# Side-chain swaps in a minibinder against acylphosphatase

The target was an acylphosphatase from a Gemmatimonadota bacterium, a small enzyme of a family that hydrolyses acyl phosphates.

Target sequence: MSQGASAPETRRAFRVVGRVQGVGFRWWAFRHARELGLHGTVRNARDGSVELQVAGPPEAVERFRALMAAGPPGANVRGVEDLGAPDRPLPPTFEIVG

Starting minibinder, 81 residues: DPELTIAEMRDALREQVEKIGDPELLEQFKKQRFESAQDVFDLYVYLRRQKGVNDPAFIRLVRRFLRQNNPELFREFEALQ

The predicted pose of the binder on its target:
């Protein structure tokens, strides 16, 4: 009997607050998500925050959260809010959607 | 100066992305909608600060585009230099 289960995924949404738009955050997040094997989305929100939805191995999601807390050069991240699991399916790759 | 369009800036950004030679970055670039000066500026900042892009002609082109199209972003651009 084979164990054909896929690896467990953690799904999380985050809201990054601070001086985080206009600093290349979305493209920087795209690079790190790709390196960590995560899929999901990132967008600039109207309130000035960056909103992300990610899915992948739990360790990779935690590393990604830590990276978001640091931010790219030029960012000033005041906080990363954990919004829980997203309600809708995520795309199979990591995408900048807005 | 002739007014630069989003489409022209997308072409300039594409050229810089192609020079980097990262296939996944190029693939995401191709999917990205560029609808505003903010979209152009966000990728510009990433290319300058994270990928080391420093082509003077490209930088002058982005400067001209922002000056023409978005005074707030133009001020941010100048602060980066």
């Amino acid at each position: 009997m084979s164990q054909g289960a896929s690896a467990p995924e953690t799904r999380r949404a985050f809201r990054v607050v601070g001086r985080v738009q206009g600093v290349g955050f979305r493209w920087w997040a795209f690079r790190h998500a790709r390196e960590l094997g995560l899929h999901g989305t990132v967008r600039n929100a109207r309130d000035g925050s960056v909103e992300l939805q990610v899915a992948g191995p739990p360790e990779a999601v935690e590393r990604f959260r830590a990276l978001m807390a640091a931010g790219p050069p030029g960012a000033n991240v005041r906080g990363v809010e954990d919004l829980g699991a997203p309600d809708r399916p995520l795309p199979p790759t990591f995408e900048i959607v807005g | 100066d002739p007014e630069l369009t989003i489409a022209e800036m997308r072409d300039a950004l594409r050229e810089q992305v192609e020079k980097i030679g990262d296939p996944e970055l190029l693939e995401q670039f191709k999917k990205q909608r560029f609808e505003s000066a903010q979209d152009v500026f966000d990728l510009y900042v990433y290319l300058r600060r994270q990928k080391g892009v420093n082509d003077p002609a490209f930088i002058r082109l982005v400067r001209r585009f922002l000056r023409q199209n978005n005074p707030e972003l133009f001020r941010e651009f100048e602060a980066l230099q």

The site centred on a target helix carrying W27, W28 and F30 among the basic R26, R31 and R34. Beside it lay two loops, Q21 to G24 and P72 to G74, and a strand bearing E95 and I96. The starting binder laid helix 3 across the tryptophans and both loops, while helix 2 reached W27, F30, R34 and the strand.

Nothing here was measured; every structure and every effect on binding is a prediction. Each round was built on, and compared with, the best design so far, called the baseline.

## Round 1: Q28K/F41P/V45F

The Q28K/F41P/V45F variant was predicted to bind far more weakly than the starting design. Binder Q28 had lain against target W27, F30, E95 and I96, while binder F41 and V45 covered target G22 to G24. The variant could not be placed reliably. Proline may have disrupted helix 3, but this round could not separate the three swaps.

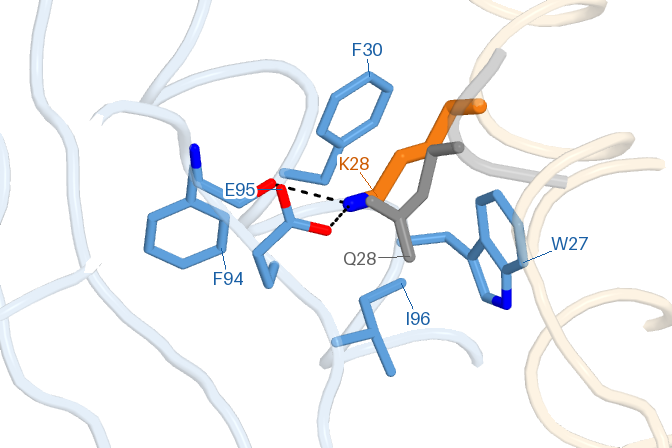
Q28K near target W27, F30, E95 and I96, with the old side chain gray, the new one orange and target residues blue. Throughout, dashed lines are the polar contacts of just the one model drawn; the discussion ignores those that don't recur across predictions.

## Round 2: L43A

L43A likely disfavored complex formation. Binder position 43 touched target W27 before and after the swap; binder F29 now met that ring too, and binder K31 lost its salt bridge to target E95. A lone methyl group probably covered the broad indole less well than leucine had.

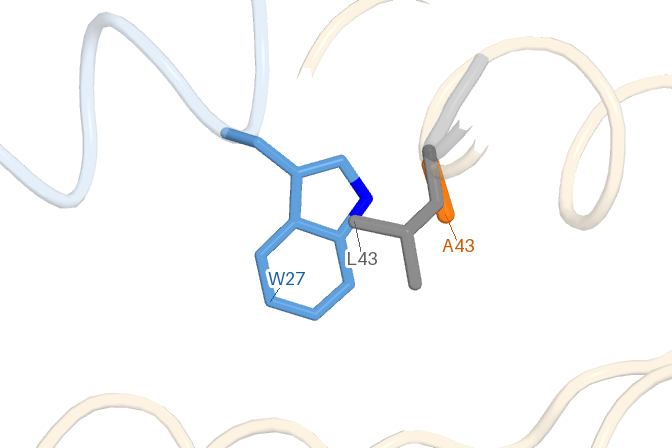
L43A beside target W27.

## Round 3: L43F/Y46M/Q50R

If L43F/Y46M/Q50R were made, binding would probably be severely compromised. The original side chains together covered target W27, W28 and P73, and binder Q50 hydrogen-bonded to target R31. No trustworthy arrangement emerged for the variant. Reshaping the surface over the tryptophans while putting a positive charge near target R31 could explain the loss.

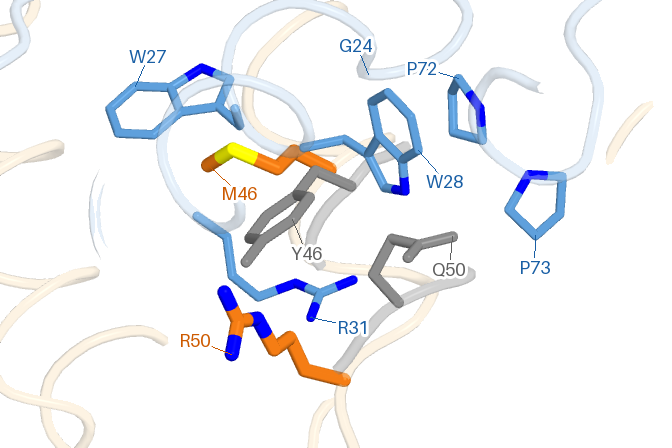
Y46M and Q50R laid onto the earlier design's pose, with target W27, W28, R31 and P73.

## Round 4: E76Q

Predicted binding under E76Q was essentially preserved. Neither glutamate nor glutamine at this helix 5 position kept a lasting contact with the target, so the negative charge seemed dispensable. The starting design remained the baseline.

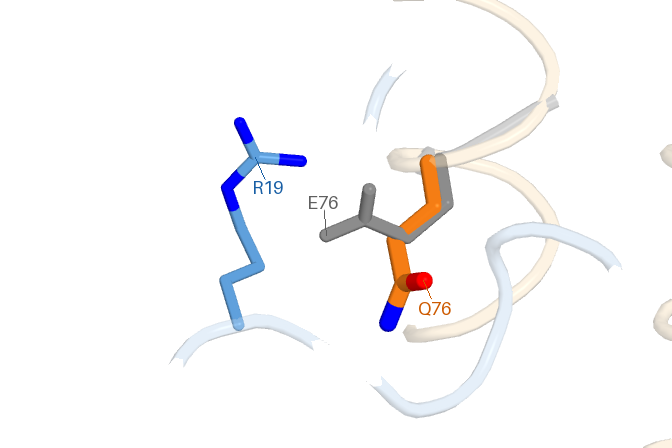
E76Q with target R19.

## Round 5: V45F

For V45F alone, computed binding was far stronger than the baseline's, and the swap was carried forward. Valine in helix 3 had touched target V23 and G24; phenylalanine kept V23 and reached G74, apparently being long enough to span both loops.

Elsewhere, binder D22 and E24 gained salt bridges to target R31, while D22 released target R34 and binder Q50 lost its hydrogen bond to R31. The result suggested that the trouble in round 1 involved Q28K, F41P or both.

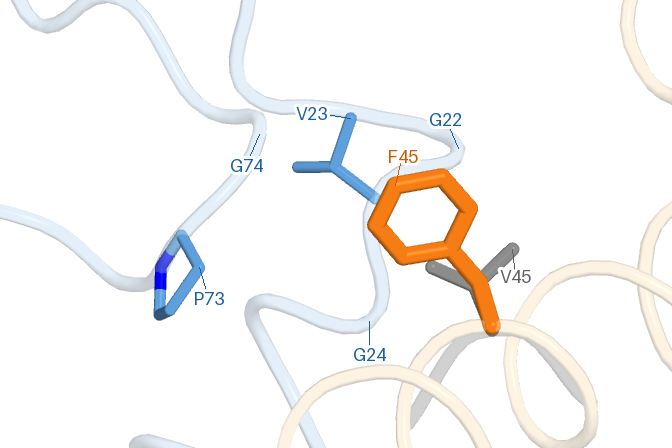
V45F with target G22, V23, G24, P73 and G74.

## Round 6: Y46F

Y46F likely worked strongly against complex formation. Both rings rested on target W27 and W28, and binder F45 even added a contact with target P73, but binder D22 and E24 lost their bridges to target R31. The hydroxyl had no identified hydrogen-bond partner on the target, so in this baseline it may have supported the arrangement around R31 indirectly.

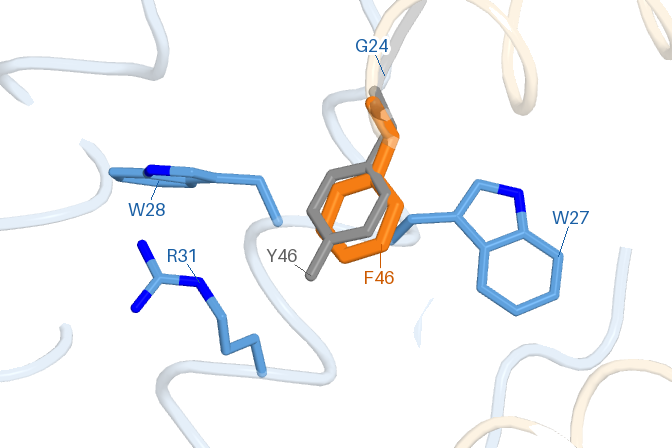
Y46F with target G24, W27, W28 and R31.

## Round 7: K51L

With K51L, binding would probably suffer. Neither side chain at this helix 3 position engaged the target steadily, yet the bridges from binder D22 and E24 to target R31 disappeared again. That may have been the cost, although the contacts did not show how the swap caused it.

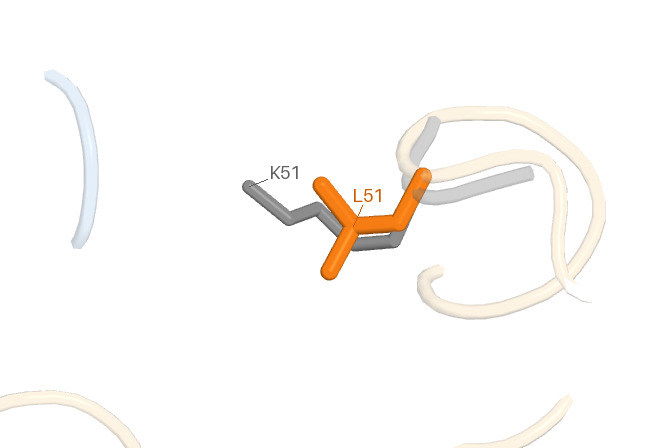
K51L, with no target residue close enough to be drawn.

## Round 8: E24A

Modelled binding under E24A was greatly impaired. Binder E24, in helix 2, had paired with target R31 and R34; alanine only leaned on R34. Binder D22 also let go of R31, which recovered its hydrogen bond to binder Q50. In this setting, that neutral bond appeared a poor replacement for the charge pairs.

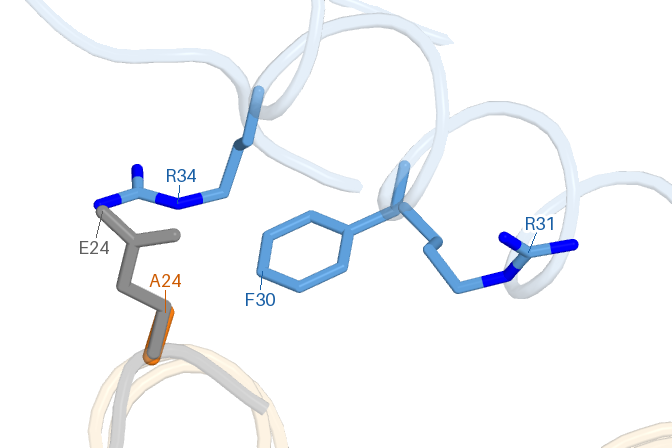
E24A with target F30, R31 and R34.

## Round 9: E24Q/L43R/F45L

The E24Q/L43R/F45L variant was expected to bind much more weakly than the baseline, and its position on the target was uncertain. The swaps neutralised a partner of target R31 and R34, put a charge where leucine had met target W27, and removed the ring spanning target V23 and G74. Any of these could have contributed.

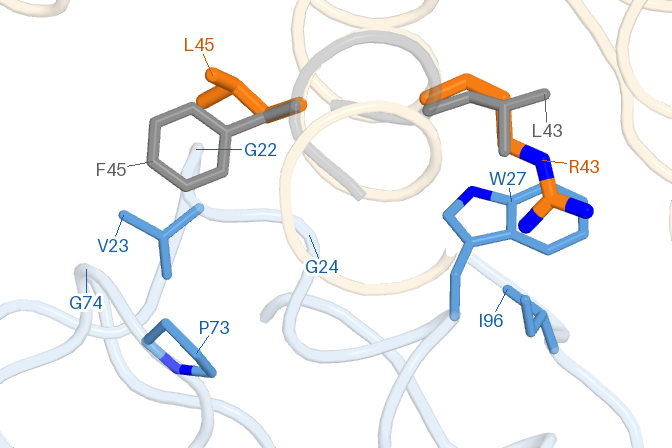
F45L and L43R laid onto the earlier design's pose, with target V23, W27, G74 and I96.

## Round 10: Q50V

Q50V likely favored complex formation, and it joined V45F in the baseline. Glutamine in helix 3 had touched target W28 and P73, whereas valine touched only W28. With its hydrogen bond to target R31 already gone, the amide may have been paying a desolvation cost for little return. A compact hydrophobic group plausibly suited the tryptophan better.

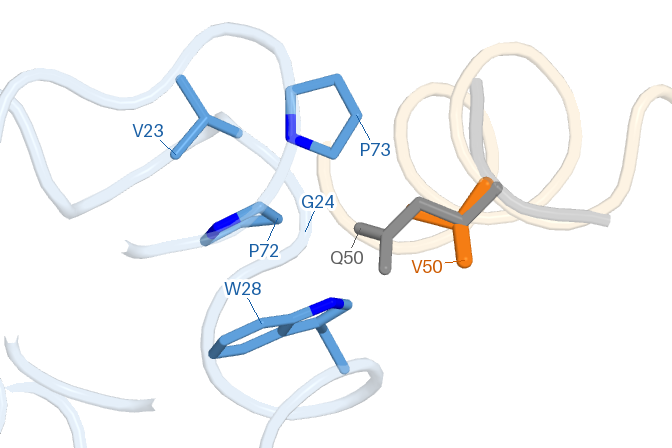
Q50V with target W28, P72 and P73.

## Round 11: Q28L/F29Y/K31Y

Making Q28L/F29Y/K31Y in helix 2 would probably weaken binding drastically. In the baseline, binder Q28 nestled against target W27, F30 and I96 and hydrogen-bonded to the I96 backbone. Binder F29 grazed target W27, and binder K31 paired with target E95, though close to the like-charged R34. The variant gave no dependable model of the complex, but its new side chains could have supplied neither that hydrogen bond nor that salt bridge.

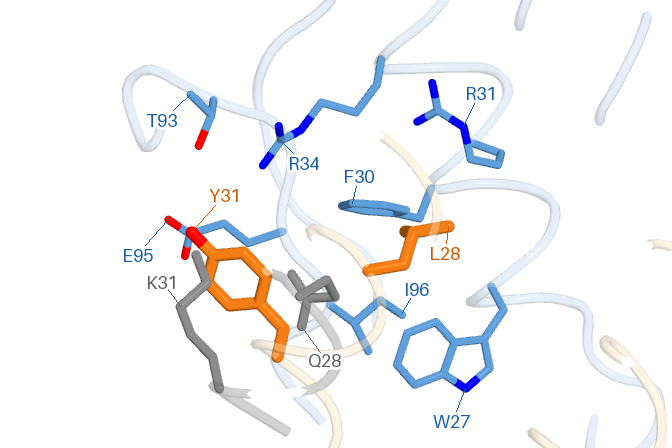
Q28L and K31Y laid onto the earlier design's pose, with target W27, F30, R34, E95 and I96.

## Round 12: Y46F

Under Y46F, now on the V45F/Q50V baseline, predicted binding was again sharply impaired. The ring stayed against target W27 and W28, while binder D22 and E24 lost their hold on target R31. As before, the damage seemed to lie in the neighbouring charge network.

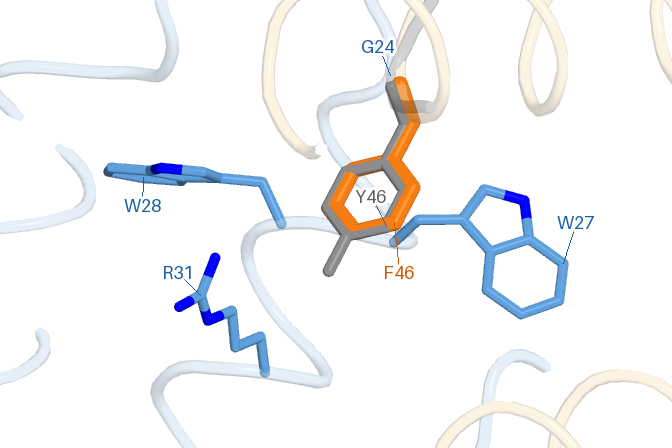
Y46F amid target G24, W27, W28 and R31.

## Round 13: Q28M/D42Y/R49K

Computed binding of the Q28M/D42Y/R49K variant fell far below the baseline's, with no reliable placement. Binder D42 had hydrogen-bonded to the backbone of target V23 and G24 and paired with target R26, a job suited to a small carboxylate and hard for tyrosine. That made D42Y a suspect, but the other swaps also altered the partners of target I96 and P73.

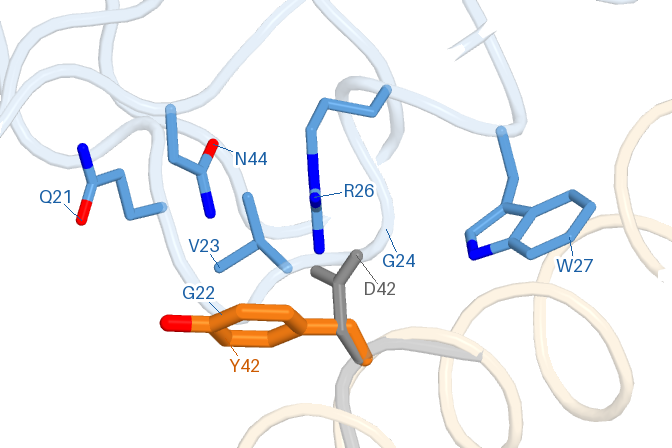
D42Y laid onto the earlier design's pose, with target G22, V23, G24, R26 and N44.

## Round 14: E76R

E76R likely disfavored complex formation by a wide margin. Glutamate had made no persistent contact, but arginine came close to target R19. Binder D22 and E24 also lost target R31, with D22 turning to target R34 and binder V50 meeting R31. Since glutamine had been tolerated here, added repulsion was a likelier cause than loss of the acid.

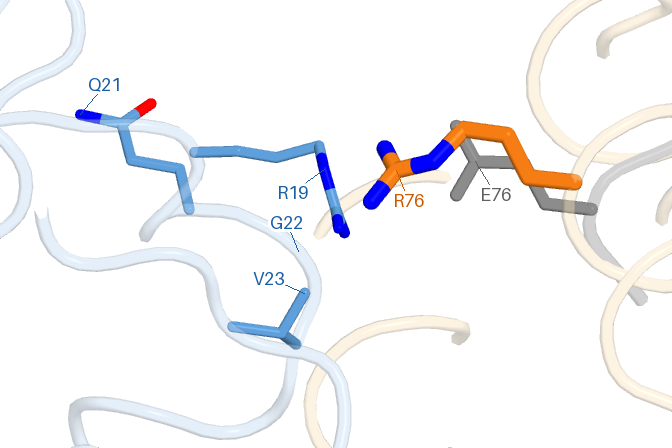
E76R with target R19, Q21, G22 and V23.

## Round 15: E24A

If E24A were made on the V45F/Q50V baseline, binding would probably be badly compromised. Alanine still touched target R34, but the glutamate's bridges to R31 and R34 were gone. Binder D22 left target R31, and binder L25 left target F30. Binder K51 now sat near R31, suggesting that the arginine had exchanged its acidic partners for a repulsive neighbour.

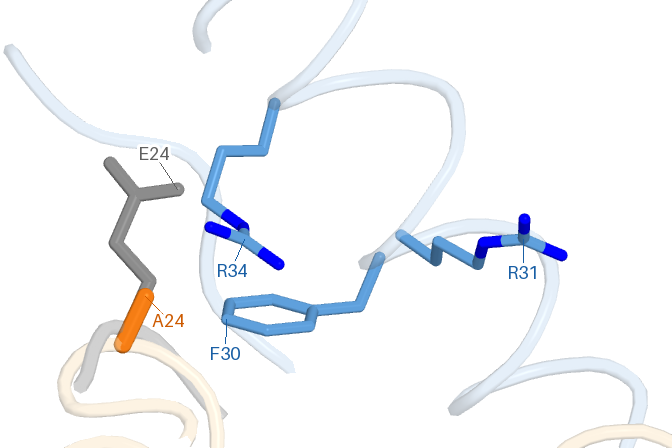
E24A beside target F30, R31 and R34.

## Round 16: L25Q

Expected binding under L25Q was heavily impaired. Leucine in helix 2 had contacted target W27 and F30; glutamine kept only F30. Target R31 again lost binder D22 and E24 and lay near binder K51. A polar amide was presumably a poor match for this aromatic patch.

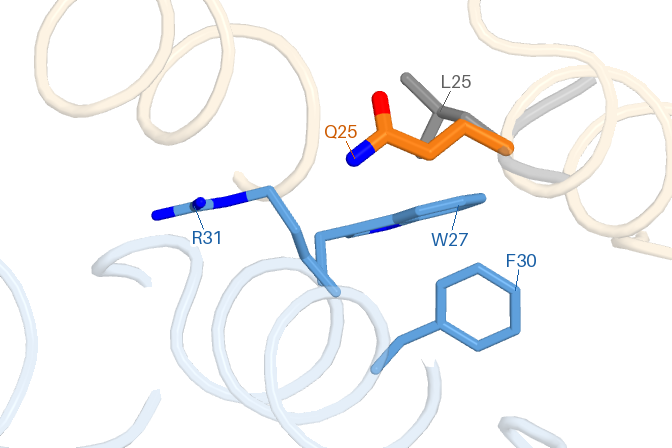
L25Q with target W27, F30 and R31.

## Round 17: E24A/K51L/L66G

The E24A/K51L/L66G variant was predicted to bind more strongly than the baseline, and all three swaps were carried forward. Binder A24 touched target R34 without the old salt bridges, binder L51 brushed target R31 where lysine had made no steady contact, and position 66 in helix 4 stayed out of the interface.

Binder D22 lost target R31, and binder L25 lost target F30. Along helix 3, however, Q38 met target G22, D39 paired with target R26, and D42 gained a main-chain hydrogen bond to the backbone of target G24.

E24A and K51L had each been unfavorable alone. Perhaps removing the lysine relieved the repulsion seen in round 15, but the pair was never tried without L66G, so the credit belonged to the combination.

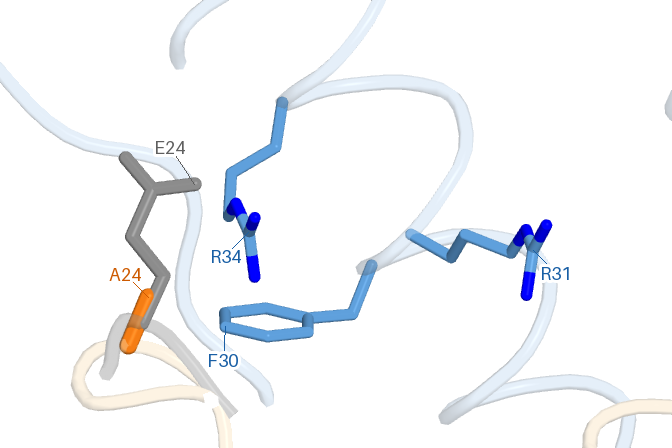
E24A near target F30, R31 and R34.

## Round 18: Y46F

On this baseline, Y46F likely left complex formation about unchanged, and tyrosine was retained. Either ring contacted target W27, W28 and R31, and binder L51 settled more fully against R31. The hydroxyl may have mattered only while that arginine was held by the binder's acids.

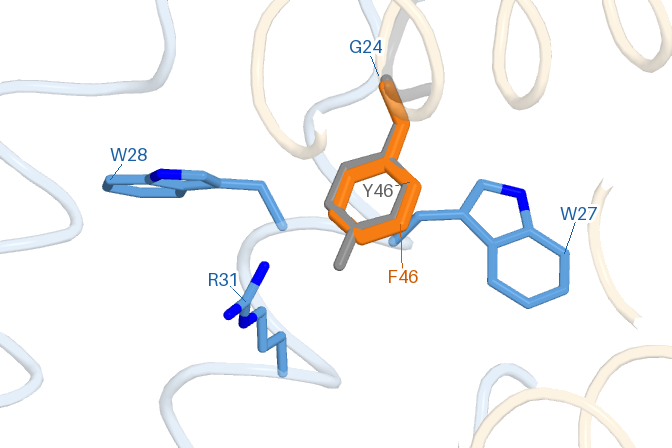
Y46F alongside target G24, W27, W28 and R31.

## The final design: E24A/V45F/Q50V/K51L/L66G

The best design came from round 17 and was predicted to bind far better than the start, with a confidently modelled interface.

Final sequence: DPELTIAEMRDALREQVEKIGDPALLEQFKKQRFESAQDVFDLYFYLRRVLGVNDPAFIRLVRRFGRQNNPELFREFEALQ

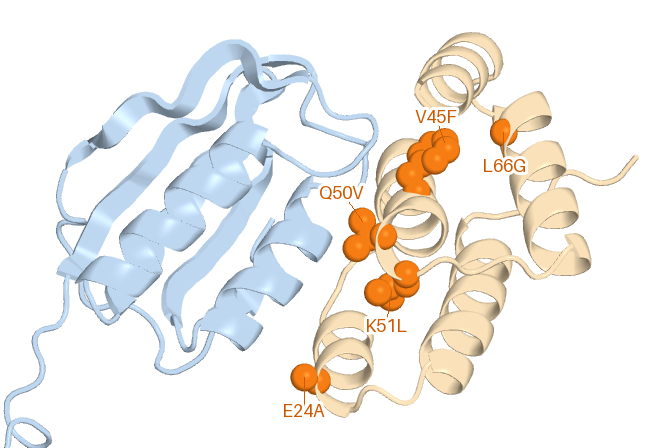
The whole final complex, with the target pale blue, the binder pale orange and side chains that differ from the start as orange spheres.

## What this target wants from a binder

The predictions favored hydrophobic cover for target W27 and W28, supplied by binder L25, L43, Y46 and V50. Making position 25 polar or trimming position 43 was costly. The clearest single gain was phenylalanine at binder position 45, against target V23. In the final model, binder F77 extended this cover over target G22 and V23, and binder L80 over target R19 and G74.

The favored designs also kept polar anchors: binder D42 at the backbone of target G22 to G24, binder D39 and D42 at target R26, and binder Q28 at the backbone of target I96. None was swapped alone, so their individual worth remained an inference.

Around target R31, the predictions accepted either acidic partners at binder positions 22 and 24 or a largely nonpolar surround from positions 46, 50 and 51, reached only through combined swaps. They argued against removing binder E24 or K51 alone, against dropping the binder Y46 hydroxyl while the acids held R31, and against placing an arginine near target R19.